# Redesigning a minibinder against a DUF5615 protein

The target was a bacterial DUF5615 domain-containing protein. Its site comprised an exposed strand near the C-terminus and the neighbouring helices.

Target sequence: MRFKLDENLGKSIQQIFQEAGHDVQTVLDEKMGGRSDQTVYEACCSENRCLVTLDLDFANILRFPPEKTAGIVVFRIPKNTDLAKLRELVIQFLEAIERMPIAQQVWIVEPRRIRIHQKETD

Starting 71-residue minibinder: QKRKFRYINLIMFRNPKTGEIMIRNFPTYEKYAEKYGITAEEYKKLEKEFERLYDEAEKTGDFDELLKFLQ

The binder's first strand paired with the target's backbone from Arg112 to Gln118. Its second strand lay against the target helix bearing Gln92 and Ala96, and its second helix faced target Arg112 and Arg113. All structures and binding effects here were computed, not measured.

## 1. F5W/M12L/I21V

Binder Phe5 packed among target Ile61, Pro66 and His117 to Lys119, Met12 against target Gln92 and Ile114, and Ile21 along the target helix. The variant was predicted to bind less tightly than the starting design. Trp5 and Leu12 kept the same partners, but the shorter Val21 lost packing on target Ala96 and Arg99, a possible contributor.

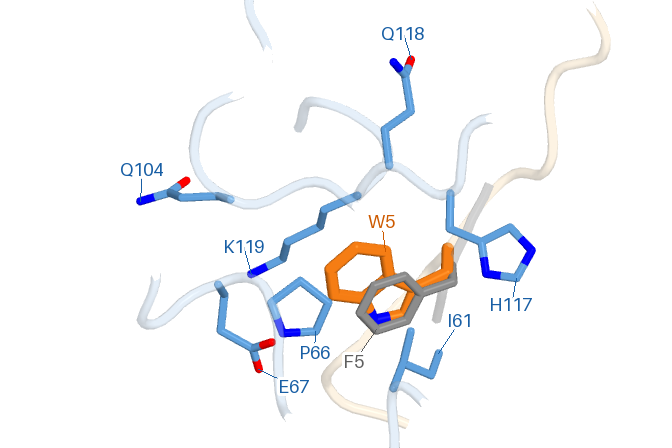
F5W near target Ile61, Pro66 and His117, with the old side chain gray, the new one orange and target residues blue. These views use one predicted model apiece and draw its polar contacts as dashes; the text goes by what most predictions agree on, which may be fewer bonds.

## 2. I11G/M12P/A33G

Binder Ile11 grazed target Arg112 and Arg113, Met12 paired with the Arg112 backbone, and Ala33 made no steady contact. With these replacements, the predicted interaction weakened sharply. No reliable pose emerged. Proline lacks an amide hydrogen and glycine adds flexibility, so either could have disrupted the strand.

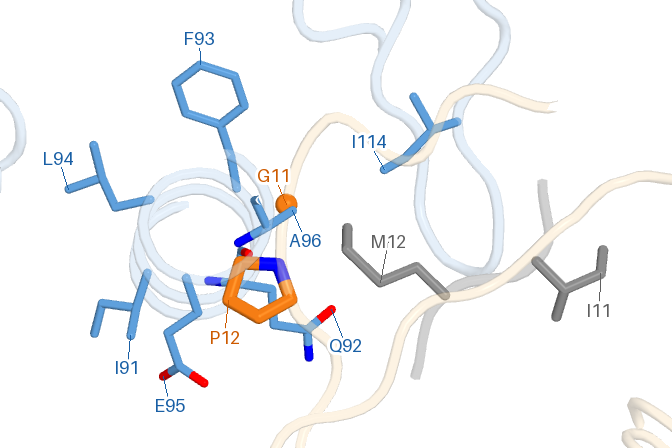
M12P/I11G overlaid on the earlier pose, near target Gln92 and Ile114.

## 3. Y7E/I23L/E65P

Binder Tyr7 rested on target His117 and Ile23 on target Ala96 and Met100, while Glu65 had no steady partner. The edited binder was expected to bind more strongly and became the best design so far, carrying all three replacements forward. Glu7 still met His117, Leu23 touched the target only lightly and Pro65 made no lasting contact, leaving the gain unexplained.

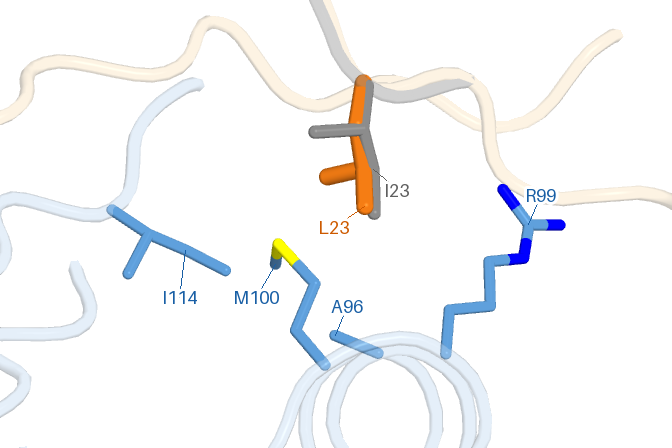
I23L beside target Ala96, Met100 and Ile114.

## 4. M12T/L23D/Y54E

Binder Met12 packed against target Gln92 and Ile114, Leu23 brushed target Ala96 and Met100, and Tyr54 leaned on target Arg112. Against the best design so far, this was predicted to be a much poorer binder. It could not be placed confidently, perhaps because polar side chains now faced a largely nonpolar patch.

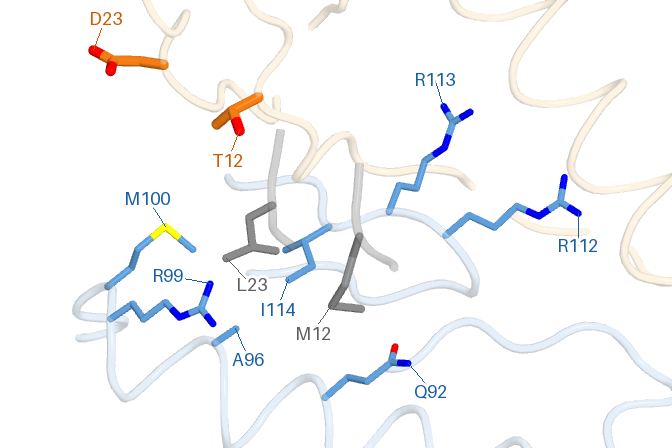
M12T/L23D overlaid on the earlier pose, near target Ala96, Met100 and Ile114.

## 5. E20F/F50Y/D55P

Binder Glu20 grazed target Arg99, Phe50 grazed target Arg112 and Arg113, and Asp55 formed a salt bridge with Arg112. Predicted binding was severely impaired, with no dependable pose. Pro55 removed a complementary charge and may also have distorted the binder's second helix.

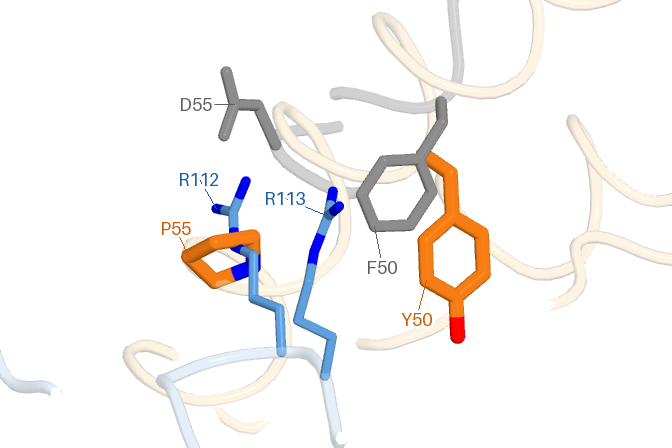
F50Y/D55P overlaid on the earlier pose, near target Arg112 and Arg113.

## 6. F5R/R6L/F50D

Binder Phe5 sat against target Ile61 and Pro66, Arg6 hydrogen-bonded to target Gln118, and Phe50 skimmed target Arg112 and Arg113. The variant was expected to bind far less tightly than the best design so far. Its placement was uncertain, possibly because charges had replaced two aromatic rings.

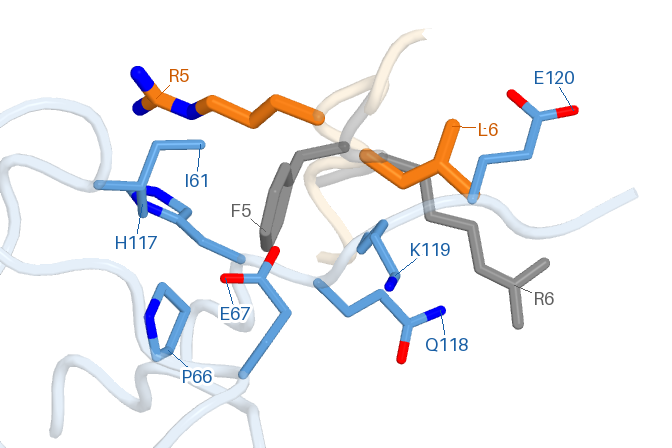
F5R/R6L near target Ile61, Pro66 and Gln118.

## 7. R3K/L23I/T28K

Binder Arg3 bonded to target Glu67 and the Ile61 backbone, Leu23 brushed target Ala96 and Met100, and Thr28 had no steady partner. Once these replacements were introduced, the modelled interaction weakened. Ile23 regained its packing, while Lys3 turned to target Lys119 and Asp122, perhaps a poor trade for arginine's bonds.

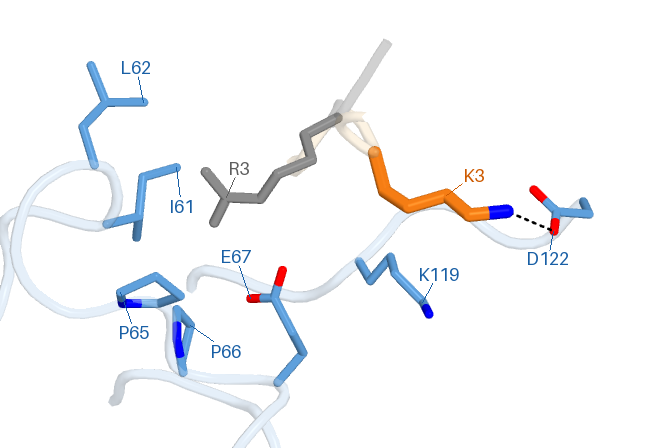
R3K near target Ile61, Glu67, Lys119 and Asp122.

## 8. I8F/M12L/Y54R

Binder Ile8 and Met12 paired with the backbones of target Ile116 and Arg112, respectively, and Tyr54 rested on Arg112. So edited, the binder was predicted to bind much less strongly, and no trustworthy pose was found. Arg54 may have repelled target Arg112, and Phe8 may have crowded the paired strands.

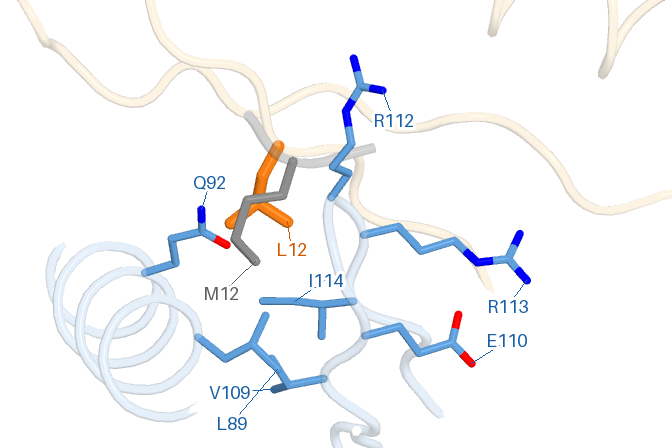
M12L near target Gln92, Arg112 and Ile114.

## 9. Q1Y/L10F/I21M

Binder Gln1 grazed target Asp122, Leu10 packed against target Met100, and Ile21 against target Gln92 and Glu95. The prediction was a poorer binder than the best design so far. Phe10 additionally reached target Ile116 and Met21 target Ala96, but Tyr1 found no steady partner and binder Arg3 lost its bond to target Ile61. The extra bulk may have shifted the fit.

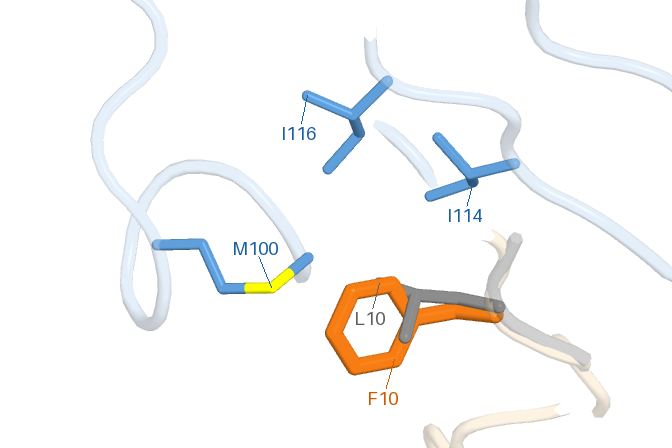
L10F beside target Met100, Ile114 and Ile116.

## 10. N9P/I11E/M12P

Binder Asn9 and Ile11 lightly touched the target strand, while Met12 hydrogen-bonded to its backbone. Computed binding was greatly impaired, leaving no credible pose. Two prolines probably broke the regular geometry needed for strand pairing.

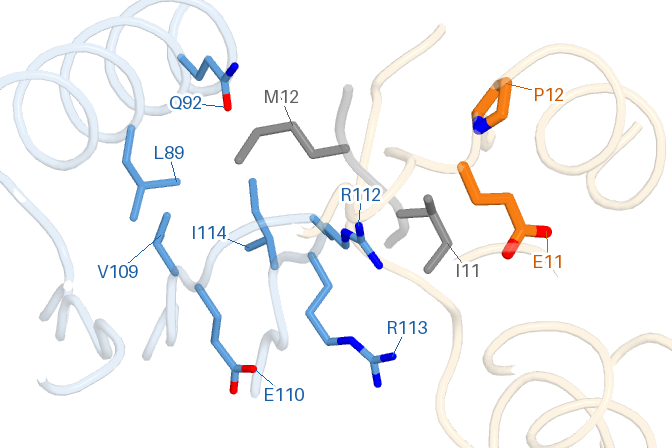
M12P/I11E overlaid on the earlier pose, near target Arg112, Arg113 and Ile114.

## 11. N9E/I21V/F50M

Binder Asn9 skimmed target Ile114 and Arg115, Ile21 lay on target Gln92 and Glu95, and Phe50 grazed target Arg112 and Arg113. The variant was predicted to bind far less tightly. Val21 kept its contacts, Met50 packed on Arg112 and Glu9 bridged to Arg113, but binder Glu51, Asp55 and Glu58 each lost a salt bridge. The new acid may have disturbed that network.

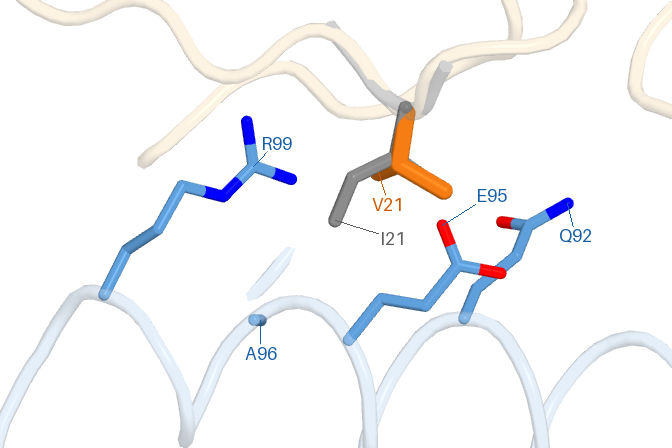
I21V against target Gln92, Glu95 and Arg99.

## 12. M12P/L23K/E47M

Binder Met12 paired with target Arg112, Leu23 brushed target Ala96 and Met100, and Glu47 just reached target Arg113. With these replacements, the computed interaction weakened drastically and had no reliable geometry. Pro12 could not donate a backbone hydrogen bond, and Lys23 probably suited the nonpolar patch poorly.

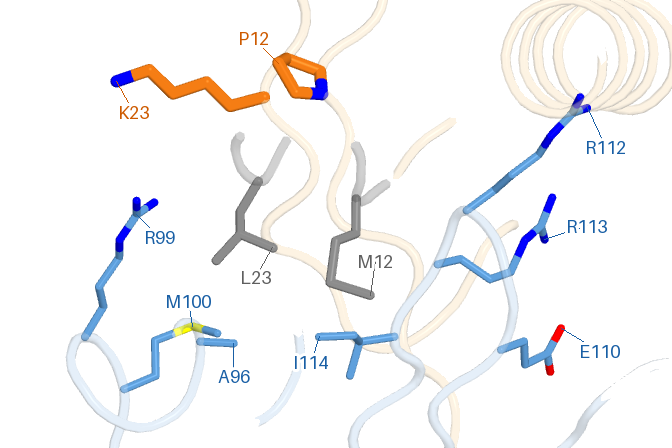
M12P/L23K overlaid on the earlier pose, near target Ala96, Met100 and Arg112.

## 13. F5Y/N9E/I21V

Binder Phe5 packed against target Ile61 and Pro66, Asn9 skimmed the target strand, and Ile21 lay on the target helix. The edited binder was expected to bind much less strongly. Tyr5 hydrogen-bonded to target Glu67 and Glu9 again bridged to target Arg113, while Val21 nearly lost contact. Suspicion fell on N9E and I21V, both shared with design 11.

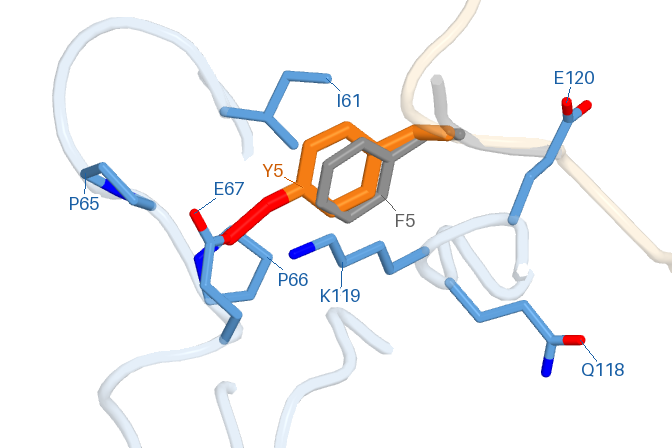
F5Y near target Ile61, Pro66 and Glu67.

## 14. F5K/R6W/E58R

Binder Phe5 nestled among target Ile61, Pro66 and His117 to Lys119, Arg6 held target Gln118 and Glu120, and Glu58 bridged to target Arg112. Against the best design so far, this was modelled as a far poorer binder. Lys5 retained only Ile61, Trp6 only backbone pairing, and Arg58 no steady contact. Lost packing and charge reversal probably both contributed.

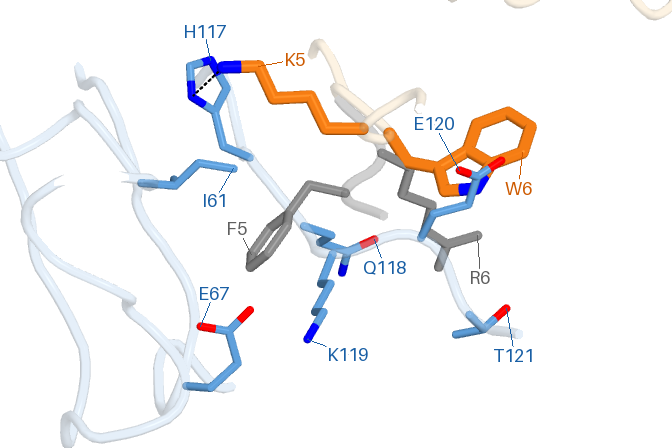
F5K/R6W near target Ile61, Gln118 and Glu120.

## 15. F5L/I11Q/L23N

Binder Phe5 packed against target Ile61 and Pro66, Ile11 grazed target Arg112 and Arg113, and Leu23 brushed target Ala96 and Met100. Predicted binding was heavily impaired, and the pose was unresolved. Losing the ring at position 5 and making position 23 polar were both plausible causes.

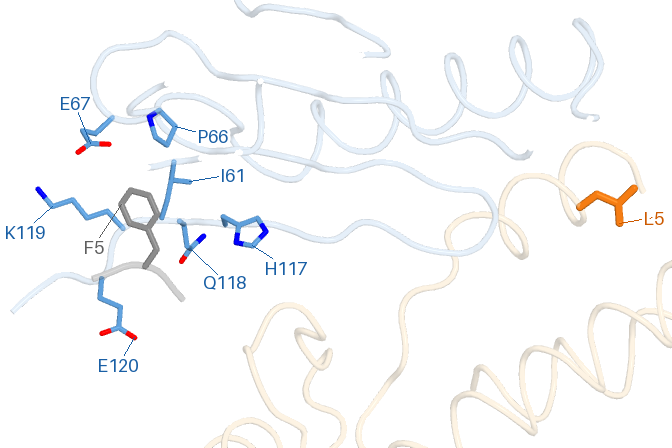
F5L overlaid on the earlier pose, near target Ile61, Pro66 and His117.

## 16. Q1K/E7Y/Y54E

Binder Gln1 grazed target Asp122, Glu7 rested on target His117, and Tyr54 on target Arg112. The variant was expected to bind far less tightly. Lys1 had no steady partner, Tyr7 still met His117, and Glu54 gained a salt bridge to Arg112 as binder Glu51 lost its own. These modest changes did not explain so large a drop.

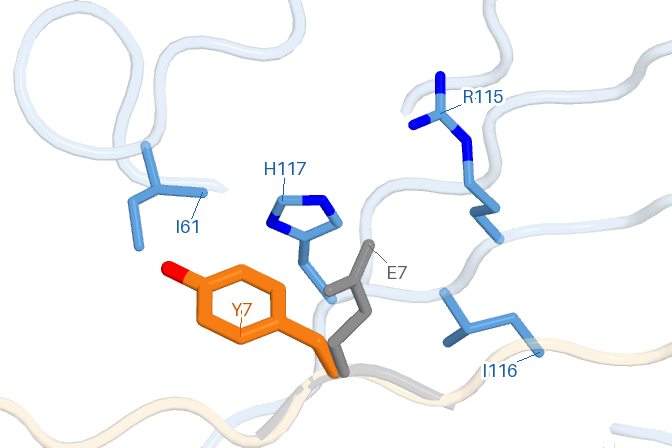
E7Y near target Arg115 and His117.

## 17. R6L/L10F/I11L

Binder Arg6 held target Gln118 and Glu120, Leu10 met target Met100, and Ile11 skimmed target Arg112 and Arg113. After these replacements, the predicted interaction weakened. Phe10 added target Ile116 and Leu11 changed little, but Leu6 gave up Glu120 and a hydrogen bond to Gln118. Binder Arg3 also released target Ile61 and Glu67, suggesting a looser N-terminus.

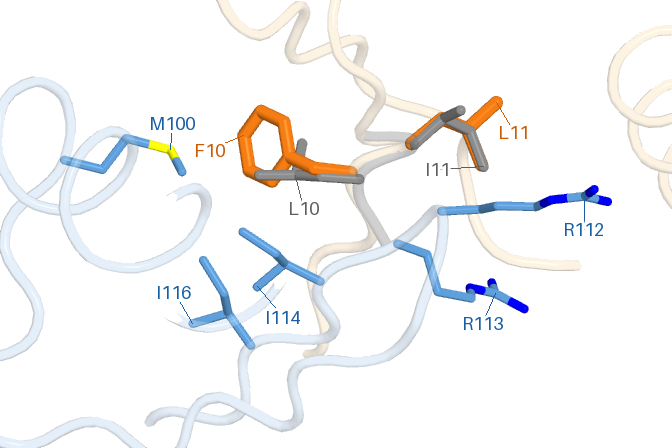
L10F/I11L near target Met100, Arg113 and Ile116.

## 18. F5Y/I21V/F50M

Binder Phe5 packed among target Ile61, Pro66 and His117 to Lys119, Ile21 lay on target Gln92 and Glu95, and Phe50 grazed target Arg112 and Arg113. So edited, the binder was predicted to bind more strongly, and the replacements were kept. Tyr5 left His117 but hydrogen-bonded to target Glu67, Val21 held its contacts, and Met50 had no steady partner. Binder Glu20 gained a salt bridge to target Arg99, although Arg3 and Glu51 each lost a bond.

The new polar contacts may have helped, but no replacement was tested alone. Designs 11 and 13 each combined two of these replacements with N9E, making Glu9 their likely liability.

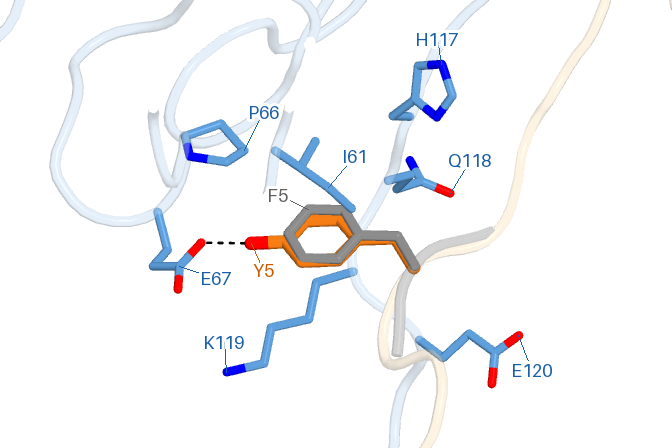
F5Y near target Pro66, Glu67 and Lys119.

## The resulting binder

Design 18 was the best overall, combining Y7E/I23L/E65P with F5Y/I21V/F50M. It had a confidently modelled interface and was predicted to bind more tightly than the starting design.

Final sequence: QKRKYREINLIMFRNPKTGEVMLRNFPTYEKYAEKYGITAEEYKKLEKEMERLYDEAEKTGDFDPLLKFLQ

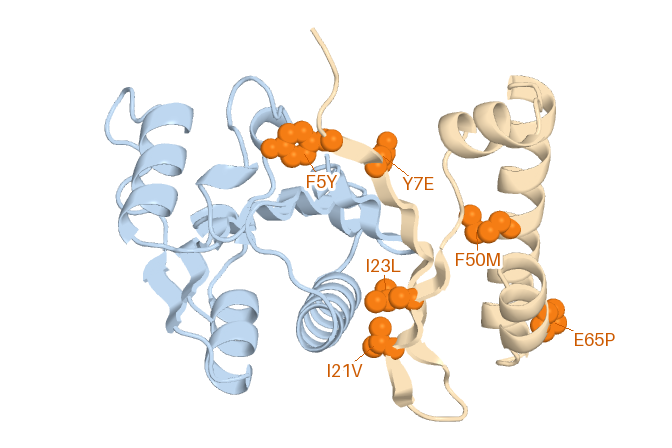
The final complex, with the target pale blue, the binder pale orange and side chains that differ from the start as orange spheres.

## What this target wants

The predictions favored an intact binder strand, with positions 6, 8, 10 and 12 pairing with the target's backbone. They preferred Phe or Tyr at position 5 against target Ile61 and Pro66, with Tyr also reaching Glu67, and Arg at position 6 beside target Gln118. Moderate-sized nonpolar side chains (Leu10, Met12, Val or Ile21, and Leu23) suited the surface around target Gln92, Ala96, Met100 and Ile114. Binder Glu51, Asp55 and Glu58 complemented target Arg112, with Tyr54 packed against it.

Designs fared worse with proline in the pairing strand or at position 55, polar residues at 23, positive charge at 5, 54 or 58, Glu at 9 or 54, or Phe at 10. Because replacements came in groups, these were patterns rather than isolated effects. An added contact was no guarantee of better predicted binding, especially when established ones were lost elsewhere.